Scientist: What surface does this minibinder cover on its target, a RimJ/RimL family protein N-acetyltransferase from Actinomycetes?

The target sequence is: MPDLELDETTVLCGRGLVLRTWLPEDGDALLQACQDPEIQRWTTLPSPYLPEHAEMFLTVCALRWVQGLATFAVVDPDDTELLGSISFVGLPEEGVVEIGYWIAPQARGRGVATAAVRLISDWALDELGFNRVEWQAYVGNNTSRRVAERCGFTFEGMLRGRGYQRGKFHDIWIAGLLHDDPRPDVPDAV

The 64-residue starting binder is: NNLTPEERKAKFLELLDELTELVADYKAEIAEHNDRKTPEAKAMKKHIHEVWKEMMKYSRGLVD

Predicted starting complex, target first:
């Protein structure tokens, strides 16, 4: 496994967003966002999502950074509103990292997902030296697939029965973005 | 292991407490020597990784 040296004080700024590590004061907004049925439908977050789950997540964030699992809150640069979450998913392999995200319900339709995925992907490829960023989603998550496509990910197929969510196996889509792939311009989040 | 959900949660929390202590020690070690690449820092990180993997066996329904 590569010895990835991450700093939890890392901040990625641009495209109308700030990506920073989670803070204890994010707890109420985290809890509120994770009540959303669409987040629960497309992720492996606990369901129902309870206050103890938010507390555990915030405690685990610092540990994730030590493991090389960058874990960002996506926030509005002007008023620090929580817009979503974006992170490395699973321990990085040699030159390869998977990303995952969710967007708070009030922040949807504002280009946040696309901007956040561009920021973390550029950072992973250009600053951290990864060769490949991976995206996966449950089959049927068309919104997430469009985000990956807008960010220049190449769709690679469907993995049958590969995803596990709440006691059931699901088909998942997979796409990749390589260091030297073209990266289309994306608009700033609004 | 046929642990109850309560026993699984208790095991997760026990390992989380241990891991929190290990990470604090690791951060102190790298701050003292200003170096993440010493044999001691690398051994600490490897041990943290091992405990993390054990903790994650109990994480279902809690953080994932």
């Amino acid at each position: 496994m590569p010895d990835l040296e991450l700093d939890e004080t890392t901040v990625l700024c641009g495209r109308g967003l700030v990506l920073r590590t989670w803070l204890p004061e994010d707890g109420d907004a985290l809890l509120q966002a994770c009540q959303d049925p669409e987040i629960q439908r497309w992720t492996t977050l606990p369901s129902p999502y309870l206050p103890e789950h938010a507390e555990m997540f915030l405690t685990v964030c610092a540990l994730r950074w030590v493991q090389g699992l960058a874990t960002f809150a996506v926030v509005d640069p002007d008023d620090t509103e929580l817009l979503g979450s974006i992170s490395f998913v699973g321990l990085p392999e040699e030159g390869v990292v998977e990303i995952g995200y969710w967007i708070a319900p009030q922040a949807r339709g504002r280009g946040v997902a696309t901007a956040a995925v561009r920021l973390i992907s550029d950072w992973a490829l250009d600053e951290l030296g990864f060769n490949r960023v991976e995206w996966q989603a449950y089959v049927g998550n068309n919104t997430s697939r469009r985000v990956a496509e807008r960010c220049g990910f190449t769709f690679e197929g469907m993995l049958r029965g590969r995803g596990y969510q709440r006691g059931k196996f699901h088909d998942i889509w997979i796409a990749g973005l390589l260091h030297d792939d073209p990266r289309p311009d994306v608009p700033d989040a609004v | 292991n046929n642990l109850t959900p309560e026993e699984r949660k208790a095991k997760f929390l026990e390992l989380l407490d241990e891991l929190t202590e290990l990470v604090a020690d690791y951060k102190a070690e790298i701050a003292e020597h200003n170096d993440r690449k010493t044999p001691e820092a690398k051994a600490m990180k490897k041990h943290i990784h091992e405990v993390w993997k054990e903790m994650m066996k109990y994480s279902r329904g809690l953080v994932d």

Colleague: Mainly a helix displaying M56, T59, V60, L63 and V66, a largely hydrophobic strip flanked by acidic E52 and, on a loop, E5 and E8. The binder covers it with two helices and its loops. The structures here are computed, so every effect on binding is a prediction rather than a measurement.

Scientist: What does L16Y do as a first step?

Colleague: L16, in the binder's first helix, rests against target T59 and V60. Tyrosine is predicted to diminish binding sharply. No reliable bound arrangement emerges, perhaps because the ring is too bulky there.

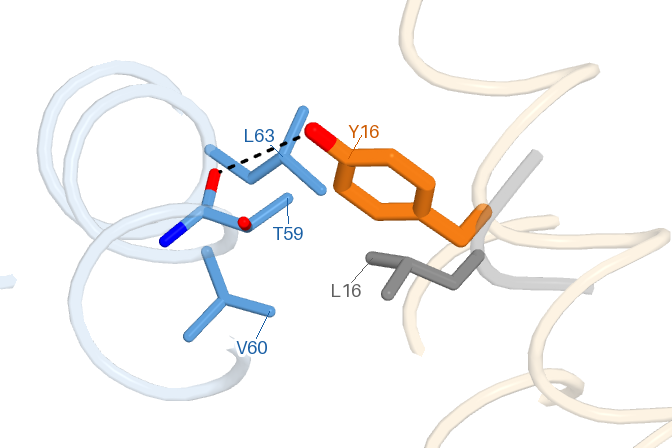
L16Y beside target T59, V60 and L63, with the old side chain gray, the new one orange and target residues blue. These views use one predicted model apiece and draw its polar contacts as dashes; a bond that most other predictions lack is treated as absent in the text.

Scientist: And V23P, along the same helix?

Colleague: Binder V23 contacts target L63 and V66. With proline, the design is far less likely to bind, by the model, and has no dependable placement. Proline lacks the backbone hydrogen-bond donor a helix needs, so it probably distorts this one.

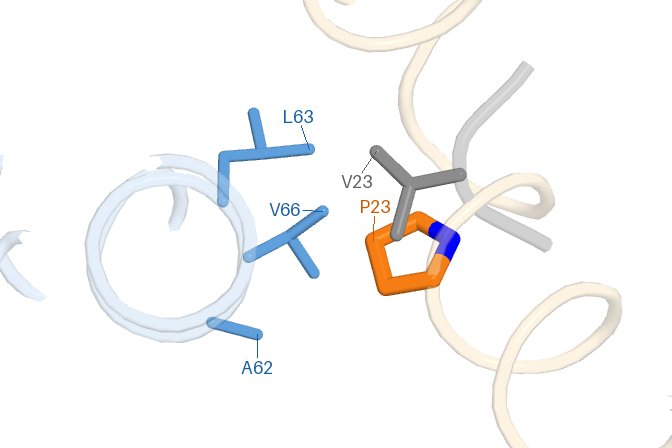
V23P with target A62, L63 and V66.

Scientist: What about I48V, in the second helix?

Colleague: Binder I48 only grazes target V66 and Q67. The modelled interaction gets stronger, so I48V enters the working design. Valine grazes the same pair, and binder V23 loses its packing against target V66, so the contacts don't explain the gain.

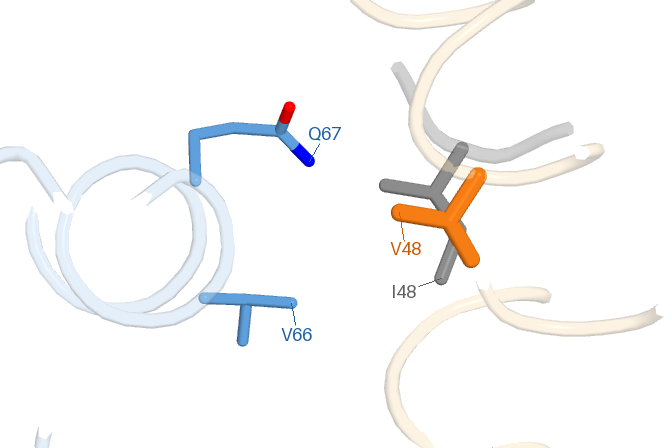
I48V near target V66 and Q67.

Scientist: How does L16Y+T20M fare on that background?

Colleague: Binder L16 lies against target T59 and V60, while T20 skims target T59 and L63. Predicted binding falls steeply, and the binder's position becomes uncertain. Tyrosine did this alone, making it the likely cause; methionine's own effect is unknown.

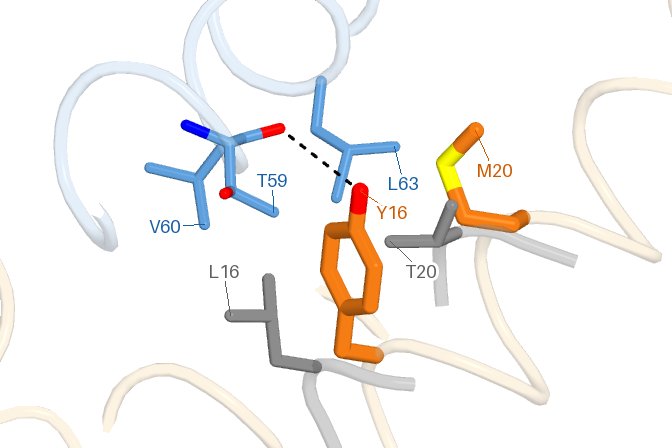
L16Y+T20M opposite target T59, V60 and L63.

Scientist: What happens with D64I, at the binder's tip?

Colleague: D64 hydrogen-bonds through its backbone to target T44. The mutation weakens the modelled interaction. Isoleucine merely brushes target T44 and L45, and the bond is gone, possibly because the new side chain shifts the tail.

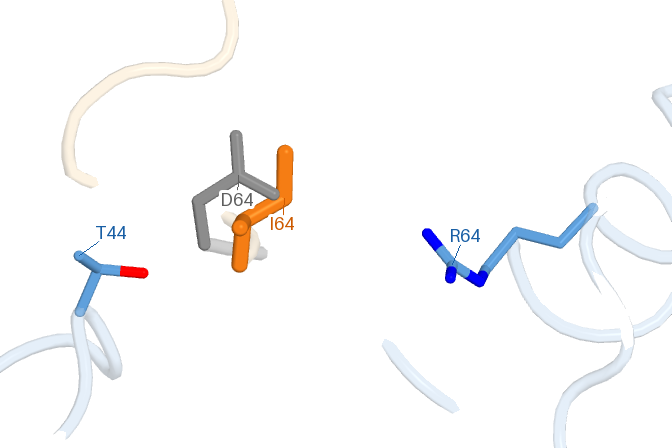
D64I with target T44 and R64.

Scientist: And V63I, next door?

Colleague: Binder V63 sits against target M56. Isoleucine is predicted to boost binding and joins the working design. It keeps M56 and also reaches target V60, suggesting that the extra carbon covers more of the hydrophobic strip.

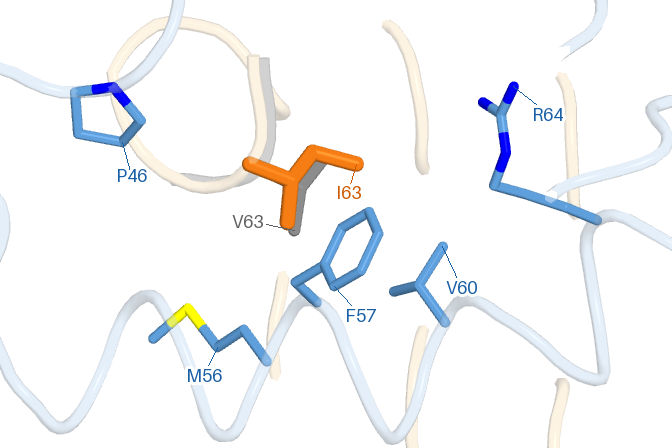
V63I among target P46, M56, F57, V60 and R64.

Scientist: What does L62K do in that tail?

Colleague: Binder L62 also leans on target M56. By the model, lysine makes binding much less likely. There is no trustworthy complex to inspect, but a charge may be costly beside that nonpolar surface.

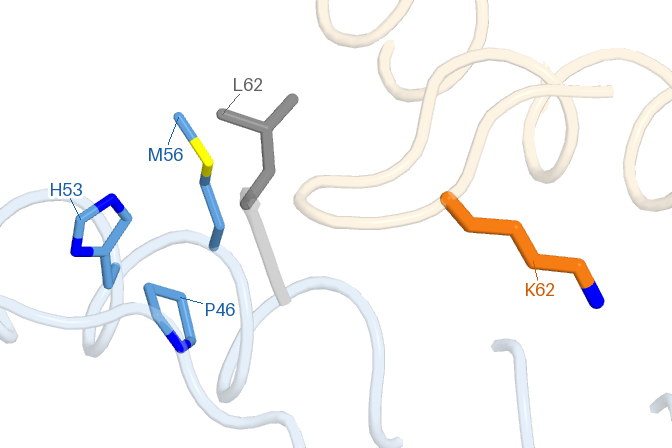
L62K laid onto the earlier design's pose, near target P46, H53 and M56.

Scientist: Back in the first helix, how about L19R?

Colleague: Binder L19 meets target L63. The modelled interaction gets far weaker, with no convincing docking. Arginine presumably spoils a leucine-to-leucine contact with a long, charged side chain that prefers water.

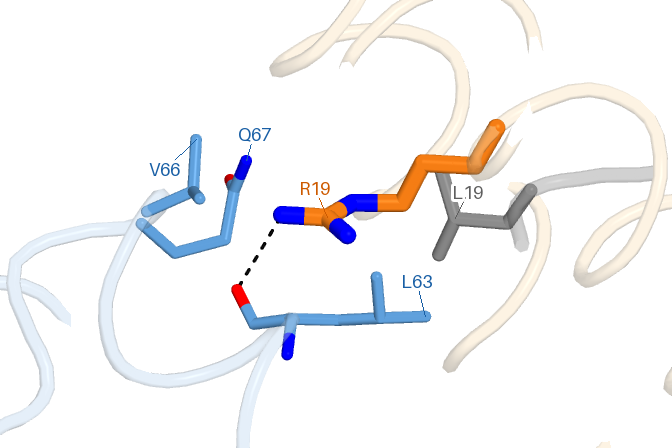
L19R facing target L63, V66 and Q67.

Scientist: And R36Q, in the loop between the helices?

Colleague: Binder R36 lies against target E5 and forms a salt bridge with it. Predicted binding is about unchanged, so arginine stays. Glutamine keeps the packing without the bridge, and binder K45 stops packing against target V66. That bridge seems to add little, as is common for charge pairs exposed to water.

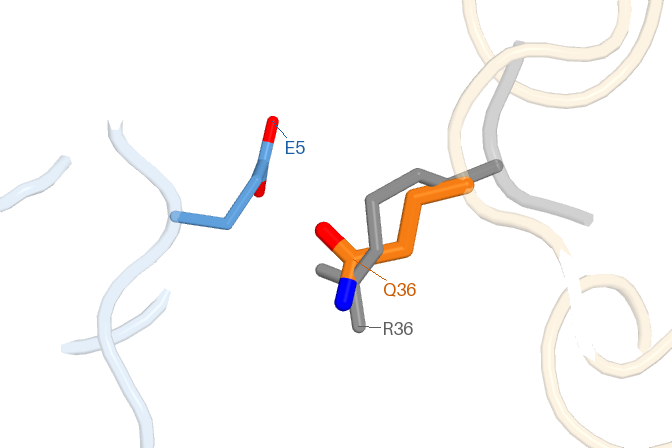
R36Q beside target E5.

Scientist: What comes of L16E?

Colleague: Binder L16 still covers target T59 and V60. Glutamate is predicted to diminish binding. It keeps only T59, although binder F12 gains contact with target V60, and binder Y26 and G61 gain hydrogen bonds to target E5 and H53, respectively. Lost hydrophobic contact probably outweighs these. Since tyrosine costs more, the site may tolerate bulk even less than charge.

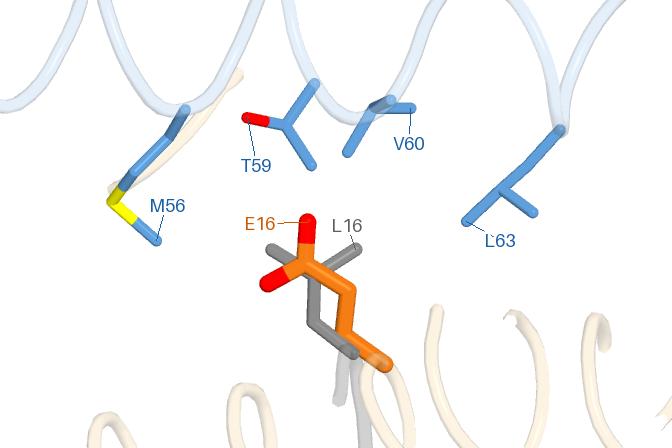
L16E with target M56, T59, V60 and L63.

Scientist: What about the paired step T20Q+R36Y?

Colleague: Binder T20 hardly reaches target T59 and L63, and R36 has its packing and salt bridge with target E5. The pair is more likely to bind, by the model, and both enter the working design. Q20 settles against target L63, and Y36 against E5. Binder Y26 gains packing and a hydrogen bond with E5, and binder K45 bonds to target L4's backbone. Meanwhile, binder L16 loses its packing with target V60, as does binder L62 with target M56. Glutamine's longer reach and a closer fit around E5 may both help, but neither mutation can be credited separately.

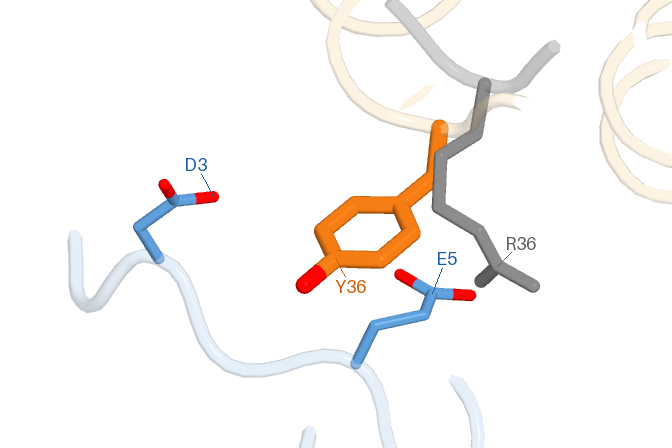
R36Y near target D3 and E5.

Scientist: How does K45S turn out?

Colleague: K45, in the binder's second helix, hydrogen-bonds to the backbones of target L4 and V66 and forms a salt bridge with target E5. With serine, the modelled interaction gets weaker. It makes no lasting target contact, and binder Y26 no longer packs against E5. Serine is probably too short to span these sites, and it lacks the charge.

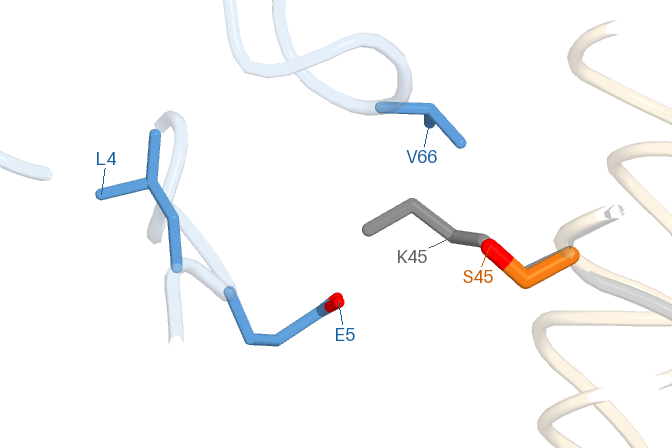
K45S with target L4, E5 and V66.

Scientist: And L62W?

Colleague: By now binder L62 makes only glancing contact with target P46, H53 and M56. Tryptophan lowers predicted binding. Yet it presses against target E52 and H53, and binder L16 gains target M56, so the contacts give no clear reason. The large ring may sit awkwardly in the tail.

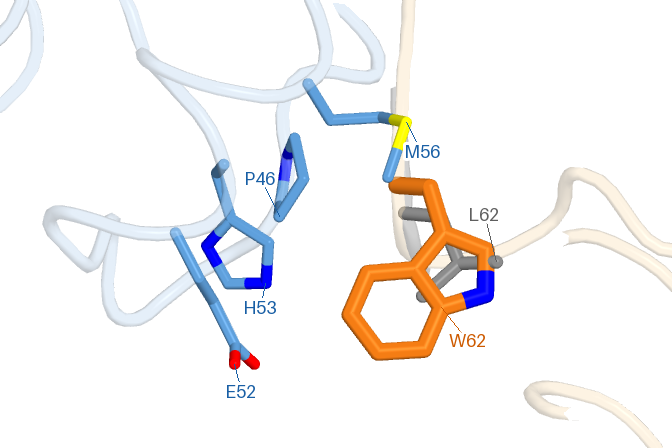
L62W among target P46, E52, H53 and M56.

Scientist: What does R60K change?

Colleague: Binder R60 rests on target Y164. The modelled interaction holds about level, and the working design keeps arginine. Lysine scarcely reaches Y164, which suggests that this packing contributes little.

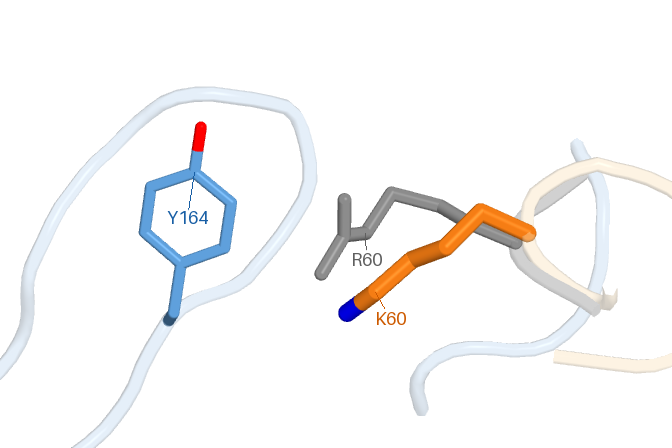
R60K beside target Y164.

Scientist: And K45D?

Colleague: Binder K45 again links target E5 and the backbones of L4 and V66. Aspartate is predicted to diminish binding greatly. It just brushes V66, and binder Y26 loses its packing against E5. Like serine it is short, but it probably also repels E5, which would explain the larger loss.

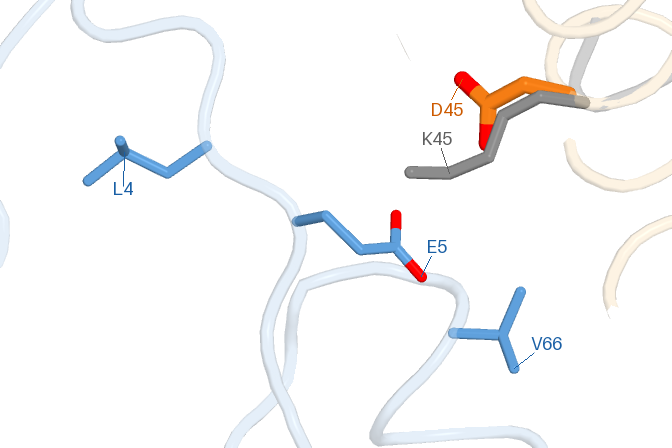
K45D with target L4, E5 and V66.

Scientist: Which design comes out best overall?

Colleague: The one carrying T20Q+R36Y+I48V+V63I, which by the model is far more likely to bind than the start and has a confidently predicted interface.

Its sequence is: NNLTPEERKAKFLELLDELQELVADYKAEIAEHNDYKTPEAKAMKKHVHEVWKEMMKYSRGLID

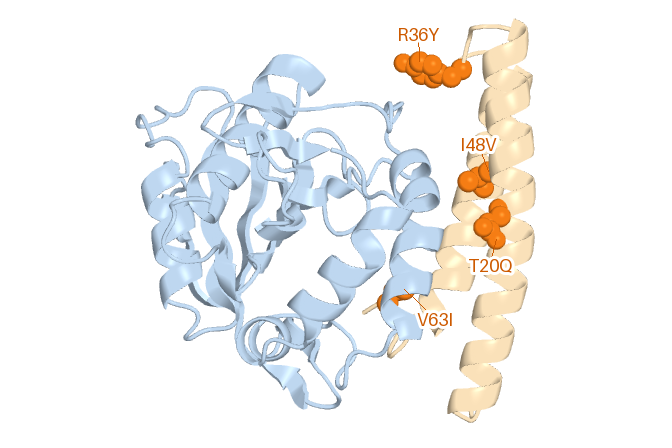
The whole final complex, with the target pale blue, the binder pale orange and the side chains of T20Q+R36Y+I48V+V63I as orange spheres.

Scientist: So what does this target want from a binder?

Colleague: The predictions favor well-fitted aliphatic side chains along the target helix: binder L16 on T59, L19 on L63, V23 on L63 and V66, and I63 on M56 and V60. They also favor a long, positive hydrogen-bond donor at binder position 45, where lysine reaches target E5 and the nearby backbone. Binder Q20 and Y36 are favored as a pair, valine is preferred to isoleucine at 48, and L62 and D64 are best kept.

Binder W52 spans target V60, L63, R64, Q67 and L69, binder Y26 meets target E5 and V66, and binder K9 and K27 pair with target E52 and E8, though no step tests their importance.

On the binder, the predictions argue against charge at 16, 19 or 62, large rings at 16 or 62, proline at 23, and a short or acidic residue at 45. Added contacts alone do not guarantee better predicted binding; each side chain's size and charge must suit the surface it faces.